The chemical problem at this site is one of mixed character: acidic and basic side chains lie close to aromatic and aliphatic ones, across strands and loops. The target is the [ribosomal protein bS18]-alanine N-acetyltransferase from Acidobacteriota, and the binder is a 70-residue miniprotein. Every structure and outcome here is a computed prediction, with no binding measurements behind it.

Target sequence: MLIRAARSEDIPAMQAIEKHAATAAHWTDSDYLKIFESPELQTDWRRIALVIEEDKLQGFLVAQTVGGEWEIENVAIAADARRRGLGTRLVGELLDMARAQGASAVFLEVRESNRAARALYEKWAFVESGRRRQYYREPEEDAVVFKFTFAS

Starting binder: MKLEDLSEEERNRIQNELYDLPKDPETAKEGFKKLVEEYPELVEEILKNDSGVTPFEKQIYELLMKEYFQ

Each step makes substitutions in the reference, the best binder so far, which is replaced only when a variant outranks it.

Q: With p.Glu9Ile, p.Phe56Leu and p.Glu57Asp, is the binder predicted to become less sticky?

A: No, about equally sticky. In the binder's fourth helix, Leu56 keeps most of phenylalanine's contacts along the target's Gln64 to Glu71 stretch, trading Trp45 for Trp70. The shorter Asp57 still forms a salt bridge with target Arg132, and first-helix position 9 makes no lasting contact either way.

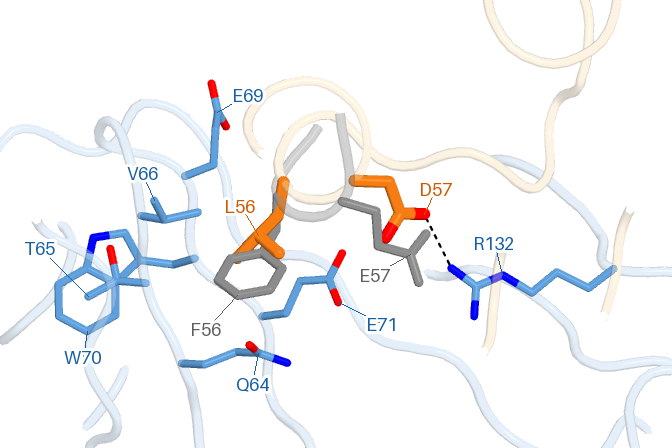
Substitutions p.Phe56Leu and p.Glu57Asp by target Val66, Glu71 and Arg132, with old side chains gray, new ones orange and target residues blue. Only one of the repeated predictions is pictured each time, with dashes for its possible hydrogen bonds; the discussion ignores those that don't recur across predictions.

Q: Is the p.Tyr19Ala, p.Lys23Met, p.Pro25Ala variant a stronger binder in the model?

A: No, it binds about as well, in a shifted pose. In the first helix, Ala19 still touches target Arg132, while Met23 gives up lysine's salt bridge to target Glu71 and settles against Trp27, Lys34 and Arg47. Loop residue Ala25 keeps target Trp45 but loses Leu41. The new contacts may offset the losses.

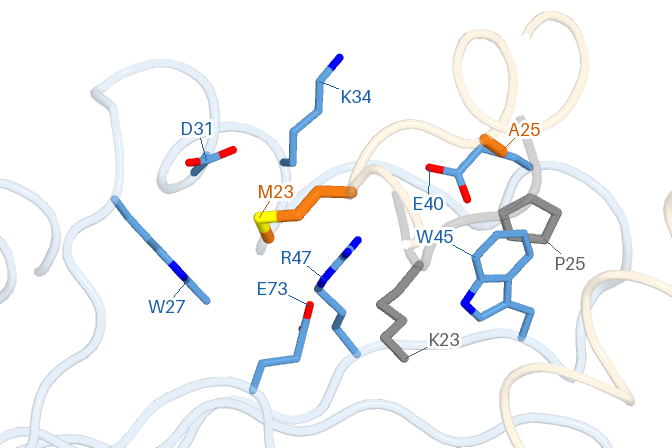
Substitutions p.Lys23Met and p.Pro25Ala near target Trp27, Lys34, Trp45 and Arg47, with the old binder overlaid on the new pose.

Q: True or false: p.Ser51Glu, p.Pro55Val and p.Ile60Arg are expected to favor binding.

A: False; they are predicted to disfavor it. Loop residue Glu51 pairs with target Arg133, and Arg60 swaps hydrophobic contact with target Val66 for a salt bridge to Glu69. But the pose moves, and Val55 loses proline's seat on target Glu69 and Phe107. The charge pairs apparently fail to repay the lost packing.

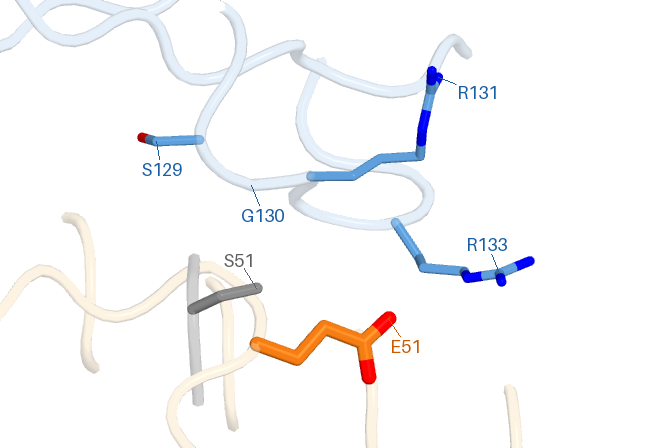
Substitution p.Ser51Glu beside target Ser129, Gly130, Arg131 and Arg133.

Q: Do p.Glu26Met, p.Pro55Ile and p.Phe56Trp make the modelled binder less sticky?

A: Yes, far less. No reliable pose emerges, so the new contacts are unknown. Previously, binder Glu26 touched target Leu41, while Pro55 and Phe56 lay against the target's strands. Larger side chains may crowd that fit, but no single substitution can be blamed.

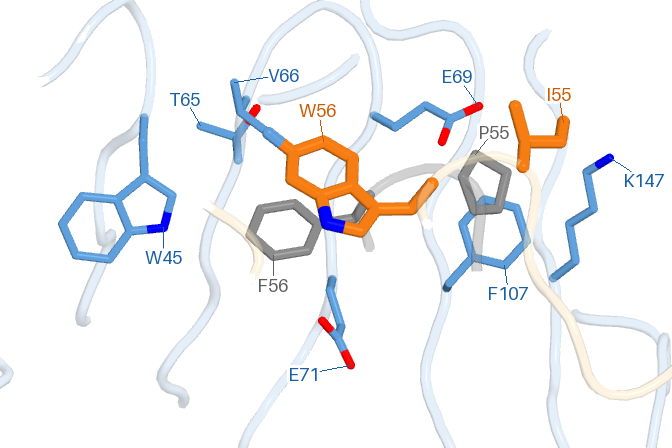
Substitutions p.Phe56Trp and p.Pro55Ile with target Trp45, Val66, Glu69 and Phe107.

Q: Is the p.Tyr19Met, p.Glu57Asp, p.Leu63Tyr variant predicted to bind more strongly?

A: No, about as well. Met19 keeps contact with target Arg132 and replaces tyrosine's packing against Tyr135 with a hydrogen bond from its own backbone. Asp57 retains the salt bridge, and fourth-helix Tyr63 covers target Gln42 as well as Thr43. The ring at binder position 19 appears dispensable.

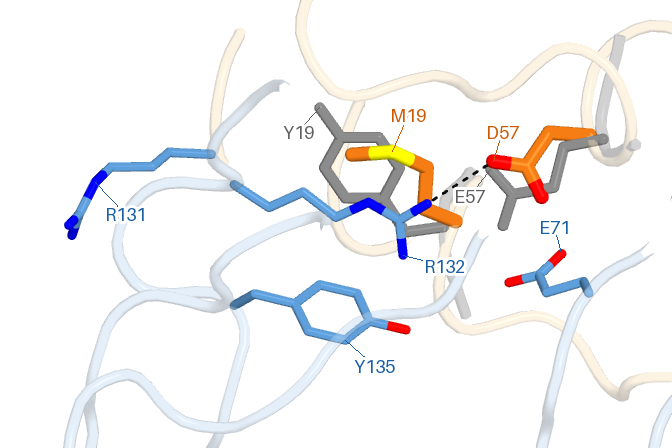
Substitutions p.Tyr19Met and p.Glu57Asp near target Glu71, Arg132 and Tyr135.

Q: True or false: p.Tyr19Arg, p.Thr54Met and p.Gln59Arg would favor binding in the model.

A: False; they would disfavor it. The pose shifts, and Arg19 bonds to the backbone of target Arg133 but approaches the like-charged Arg137. Loop residue Met54 cannot make threonine's hydrogen bond to target Glu71 and lies against Glu109 and Val145 instead. Arg59 keeps glutamine's neighbors, target Val66 and Glu69. Repulsion and lost hydrogen bonds may both contribute.

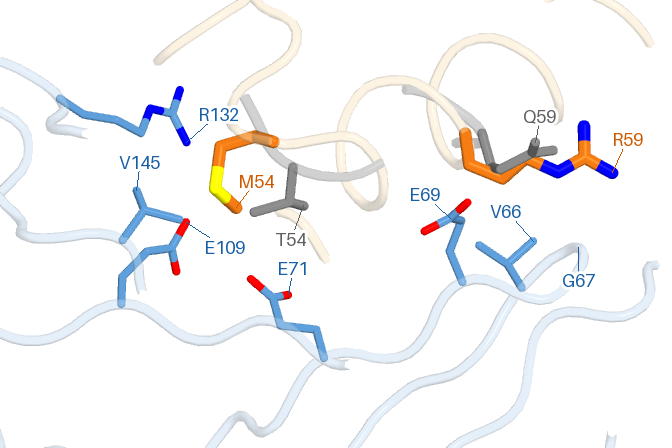
Substitutions p.Thr54Met and p.Gln59Arg among target Val66, Glu69, Glu71, Glu109 and Val145.

Q: With p.Glu8Tyr, p.Gln59Asn and p.Leu63Ser, is the binder expected to become less sticky?

A: Yes, less sticky. First-helix position 8 only grazes target Arg133, before and after. Asn59 now scarcely reaches target Val66 and Glu69, and Ser63 loses leucine's contact with target Thr43. Shortening these side chains probably loosens the fourth helix's fit.

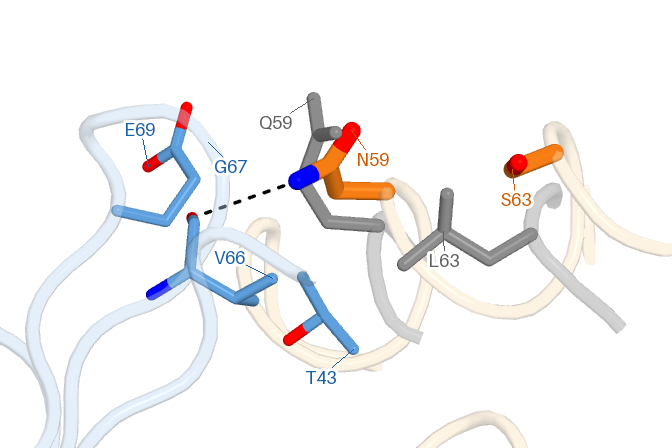
Substitutions p.Gln59Asn and p.Leu63Ser facing target Thr43, Val66, Gly67 and Glu69.

Q: Is the p.Glu26Val, p.Ile60Val variant a stronger binder by prediction?

A: No, it binds about as well. Val26 rests against target Leu41 as glutamate did, suggesting that this contact needs no charge. The smaller Val60 only brushes target Val66, at no evident cost.

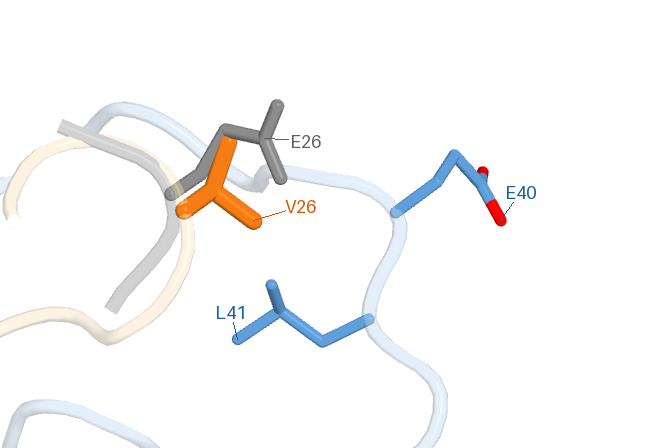
Substitution p.Glu26Val beside target Glu40 and Leu41.

Q: True or false: p.Asn16Gln and p.Lys23Gln are predicted to favor binding.

A: False; modelled binding is essentially unaffected. First-helix Gln16 stays against target Tyr135 but loses asparagine's hydrogen bonds to the backbone of Arg133 and Gln134. Gln23 gives up both attraction to target Glu71 and repulsion from Arg132. A new salt bridge between binder Asp24 and target Lys34 may help balance the losses.

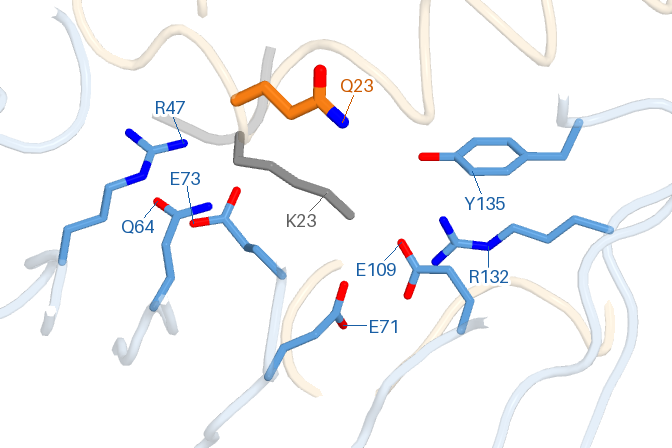
Substitution p.Lys23Gln among target Arg47, Gln64, Glu71 and Arg132.

Q: With p.Glu26Asn and p.Ile60Met, does the modelled binder become less sticky?

A: No, it becomes far stickier, and this variant is the new reference. Asn26 leaves target Leu41 and hydrogen-bonds to Glu37, an acid that glutamate would tend to repel. The longer, flexible Met60 reaches target Trp45 while keeping Val66. Binder Asp24 also pairs with target Lys34. Both substitutions make chemical sense, but their shares cannot be separated.

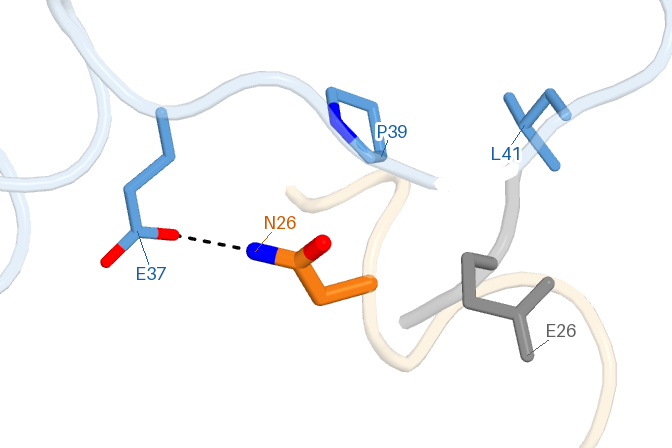
Substitution p.Glu26Asn near target Glu37, Pro39 and Leu41.

Q: Is the p.Asp50Met, p.Thr54Asn, p.Gln70Met variant expected to be a stronger binder?

A: No, a weaker one. Asn54 preserves threonine's contacts with target Glu71 and Phe107, and terminal position 70 stays clear of the target. Met50 loses a faint touch on target Arg131, whose backbone also loses its hydrogen bond from binder Ser51. A disturbed loop is plausible, though the contacts explain little.

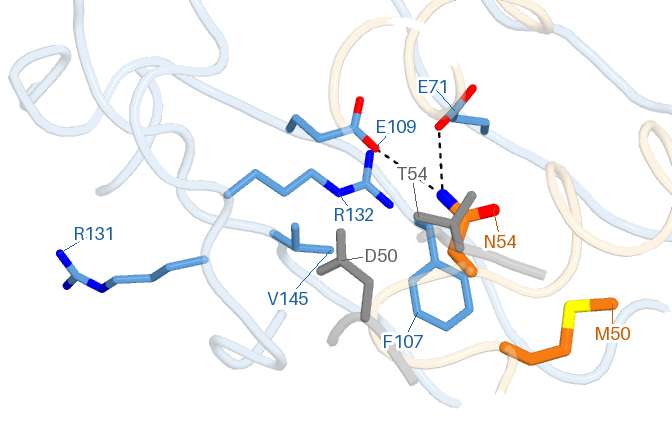
Substitutions p.Thr54Asn and p.Asp50Met near target Glu71, Phe107 and Arg131.

Q: True or false: p.Asn12Arg, p.Tyr19Arg and p.Pro25Lys would favor computed binding.

A: False; they would strongly disfavor it. First-helix Arg12 loses asparagine's hydrogen bond to the backbone of target Arg133. Arg19 bonds there but sits beside target Arg132, and binder Asn16 and Asp20 let go of target Tyr135. Lys25 keeps target Trp45 but loses Pro39. Added positive charge at these positions probably suits the arginine-rich surface poorly.

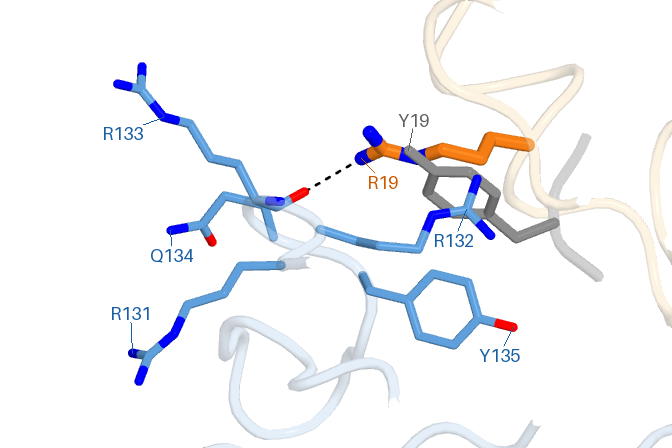
Substitution p.Tyr19Arg along target Arg131 to Tyr135.

Q: Are p.Asp24Glu, p.Phe56Asp and p.Gln59Met predicted to make the binder less sticky?

A: Yes, far less, and the pose moves. Asp56 forms hydrogen bonds with target Glu69 but puts acid beside acid and forfeits phenylalanine's broad packing, a likely source of the drop. Loop residue Glu24 leaves target Lys34 for Thr43 and Trp45, and Met59 loses touch with target Val66 and Gly67.

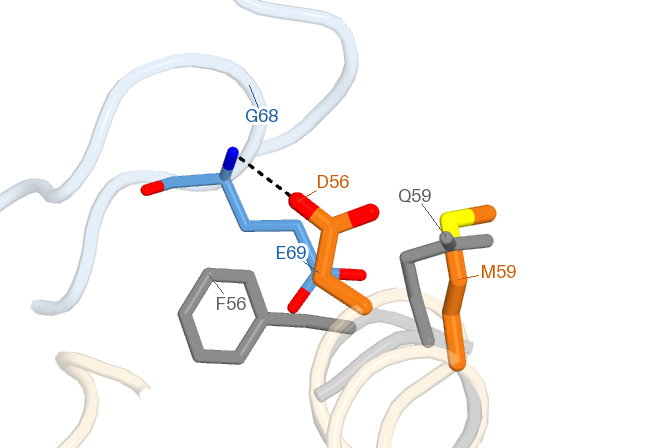
Substitutions p.Phe56Asp and p.Gln59Met near target Gly68 and Glu69, with the old binder overlaid on the new pose.

Q: Is the p.Asn26Arg, p.Phe56Leu, p.Met60Lys variant a stronger binder in the model?

A: No, it is weaker. Arg26 exchanges the hydrogen bond to target Glu37 for a position near the like-charged Lys34. Lys60 bonds to target Gln64 but brings charge against Trp45 and Val66. Leu56 packs as it did in the first step, where it was tolerated, so the new charges are the likelier causes.

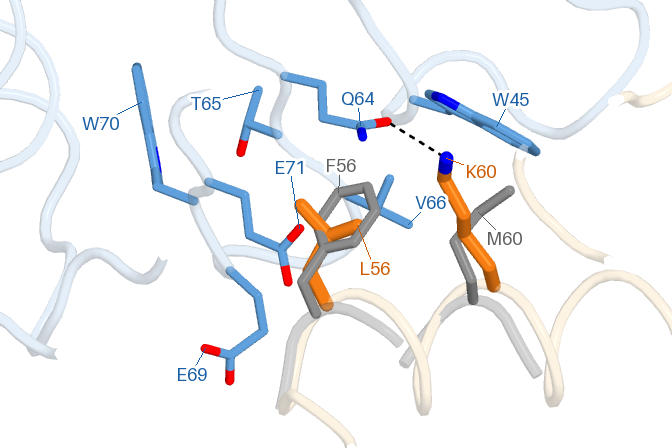
Substitutions p.Phe56Leu and p.Met60Lys against target Trp45, Gln64, Val66 and Trp70.

Q: True or false: p.Gln15Arg, p.Glu57Asp and p.Glu67Lys are expected to favor binding.

A: True, by prediction, and the variant becomes the reference. First-helix position 15 has no stable contact before or after, and Asp57 keeps the salt bridge to target Arg132. Fourth-helix Lys67 trades a hydrogen bond to the backbone of target Gln42 for contact with Leu41, while binder Asn26 gains backbone partners in target Ser38 and Glu40. Lysine may suit this acidic loop, and p.Glu57Asp brought no gain in earlier combinations, but no substitution is isolated.

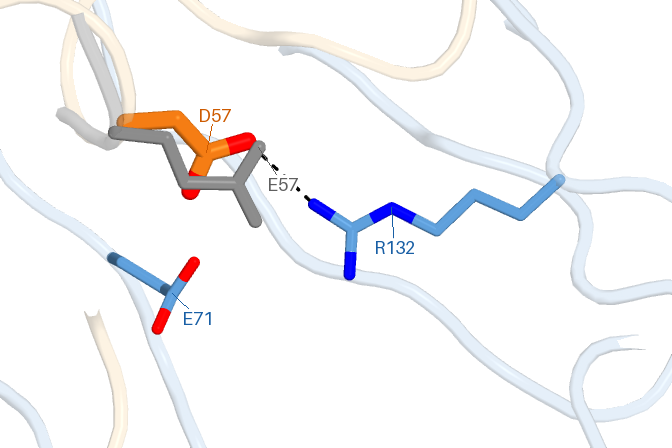
Substitution p.Glu57Asp with target Glu71 and Arg132.

Q: With p.Asn12Arg and p.Phe56Gln, is the binder predicted to become less sticky?

A: Yes, far less sticky. Arg12, replacing a marginal contact, pairs with target Glu140 but nears Arg137. Gln56 bonds to the backbone of target Glu69 yet loses Gln64, Thr65 and Trp70. A polar group seems a poor replacement for hydrophobic coverage here, although Arg12 has also appeared in another large decline.

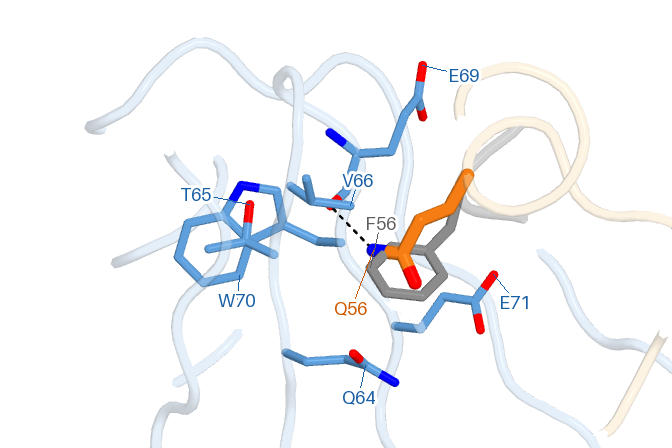
Substitution p.Phe56Gln facing target Gln64, Thr65, Val66, Glu69, Trp70 and Glu71.

Q: Is the p.Pro55Glu, p.Gln59Ile variant computed to be a stronger binder?

A: No, it binds about as well. Glu55 keeps proline's contacts with target Glu69 and Phe107 and adds a salt bridge to Lys147. Ile59 adds target Val66 to Gly67 and Glu69. Both positions seem able to change when their packing survives.

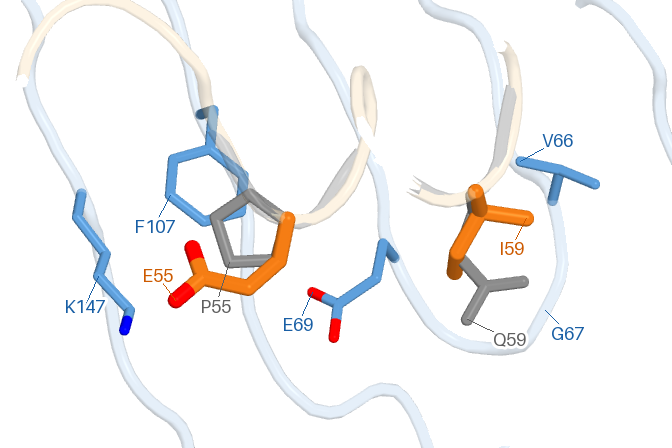
Substitutions p.Gln59Ile and p.Pro55Glu near target Val66, Glu69, Phe107 and Lys147.

Q: True or false: p.Pro22Leu, p.Lys48Glu and p.Asn49His would favor binding in the model.

A: True, and the variant becomes the reference. First-helix Leu22 loses the backbone hydrogen bond that proline made to target Gln64, and third-helix positions 48 and 49 have no steady target contact before or after. Binder Asn12 and Asn16 regain hydrogen bonds to the backbone of target Arg133, while other contacts lapse. The effect may be indirect, as the substituted residues' own contacts do not explain it.

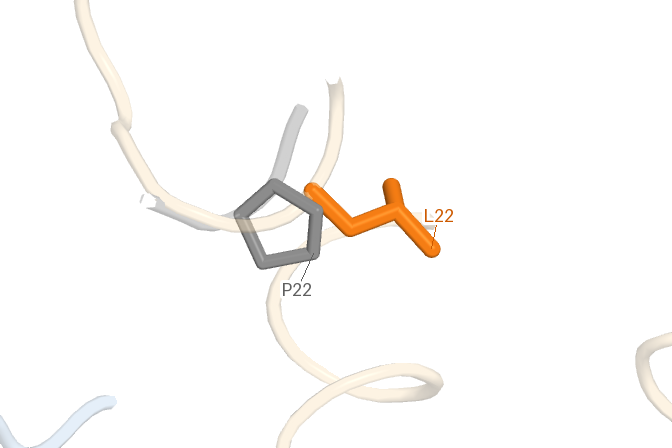
Substitution p.Pro22Leu, with no target residue close enough to be drawn.

That variant is the best overall, with a confidently modelled interface and far better predicted binding than the start. It carries p.Gln15Arg, p.Pro22Leu, p.Glu26Asn, p.Lys48Glu, p.Asn49His, p.Glu57Asp, p.Ile60Met and p.Glu67Lys.

Final binder: MKLEDLSEEERNRIRNELYDLLKDPNTAKEGFKKLVEEYPELVEEILEHDSGVTPFDKQMYELLMKKYFQ

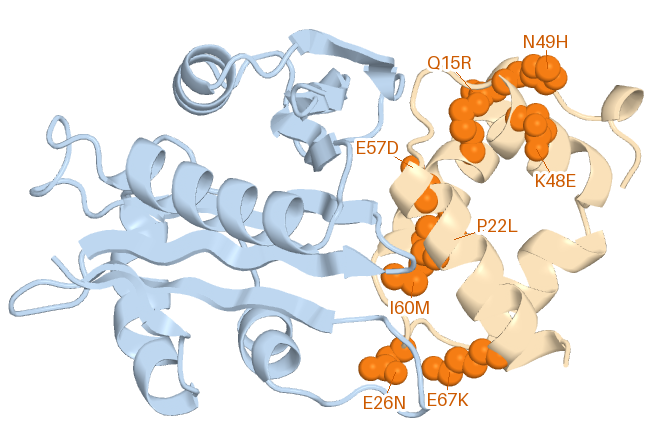
The whole final complex, with the target pale blue, the binder pale orange and side chains that differ from the start as orange spheres.

Since substitutions came in groups, advice about any one position is an inference. The predictions favor a hydrophobic side chain at binder position 56, phenylalanine or possibly leucine, lying along the target's Gln64 to Glu71 stretch. Around it, they favor proline or glutamate at 55 against target Phe107, glutamine or isoleucine at 59 against Val66, and leucine or tyrosine at 63 against Thr43. Asparagine at 26 and methionine at 60 together bring the largest predicted gain, though neither keeps a steady target contact in the final model.

The target's basic stretch is met by an acid at binder position 57, paired with Arg132, by asparagines at 12 and 16, bonded to the backbone around Arg133, and by an uncharged residue at 19. At the edge of the final interface, binder Asp24 pairs with target Lys34, and binder Lys67 with target Glu40.

The predictions disfavor combinations that put arginine at binder positions 12, 19 or 26, positive charge at 60, aspartate, glutamine or tryptophan at 56, or valine or isoleucine at 55, as well as those that replace Thr54 or shorten 59 and 63 together. In these models, a new salt bridge or hydrogen bond seldom makes up for lost packing in the fourth helix.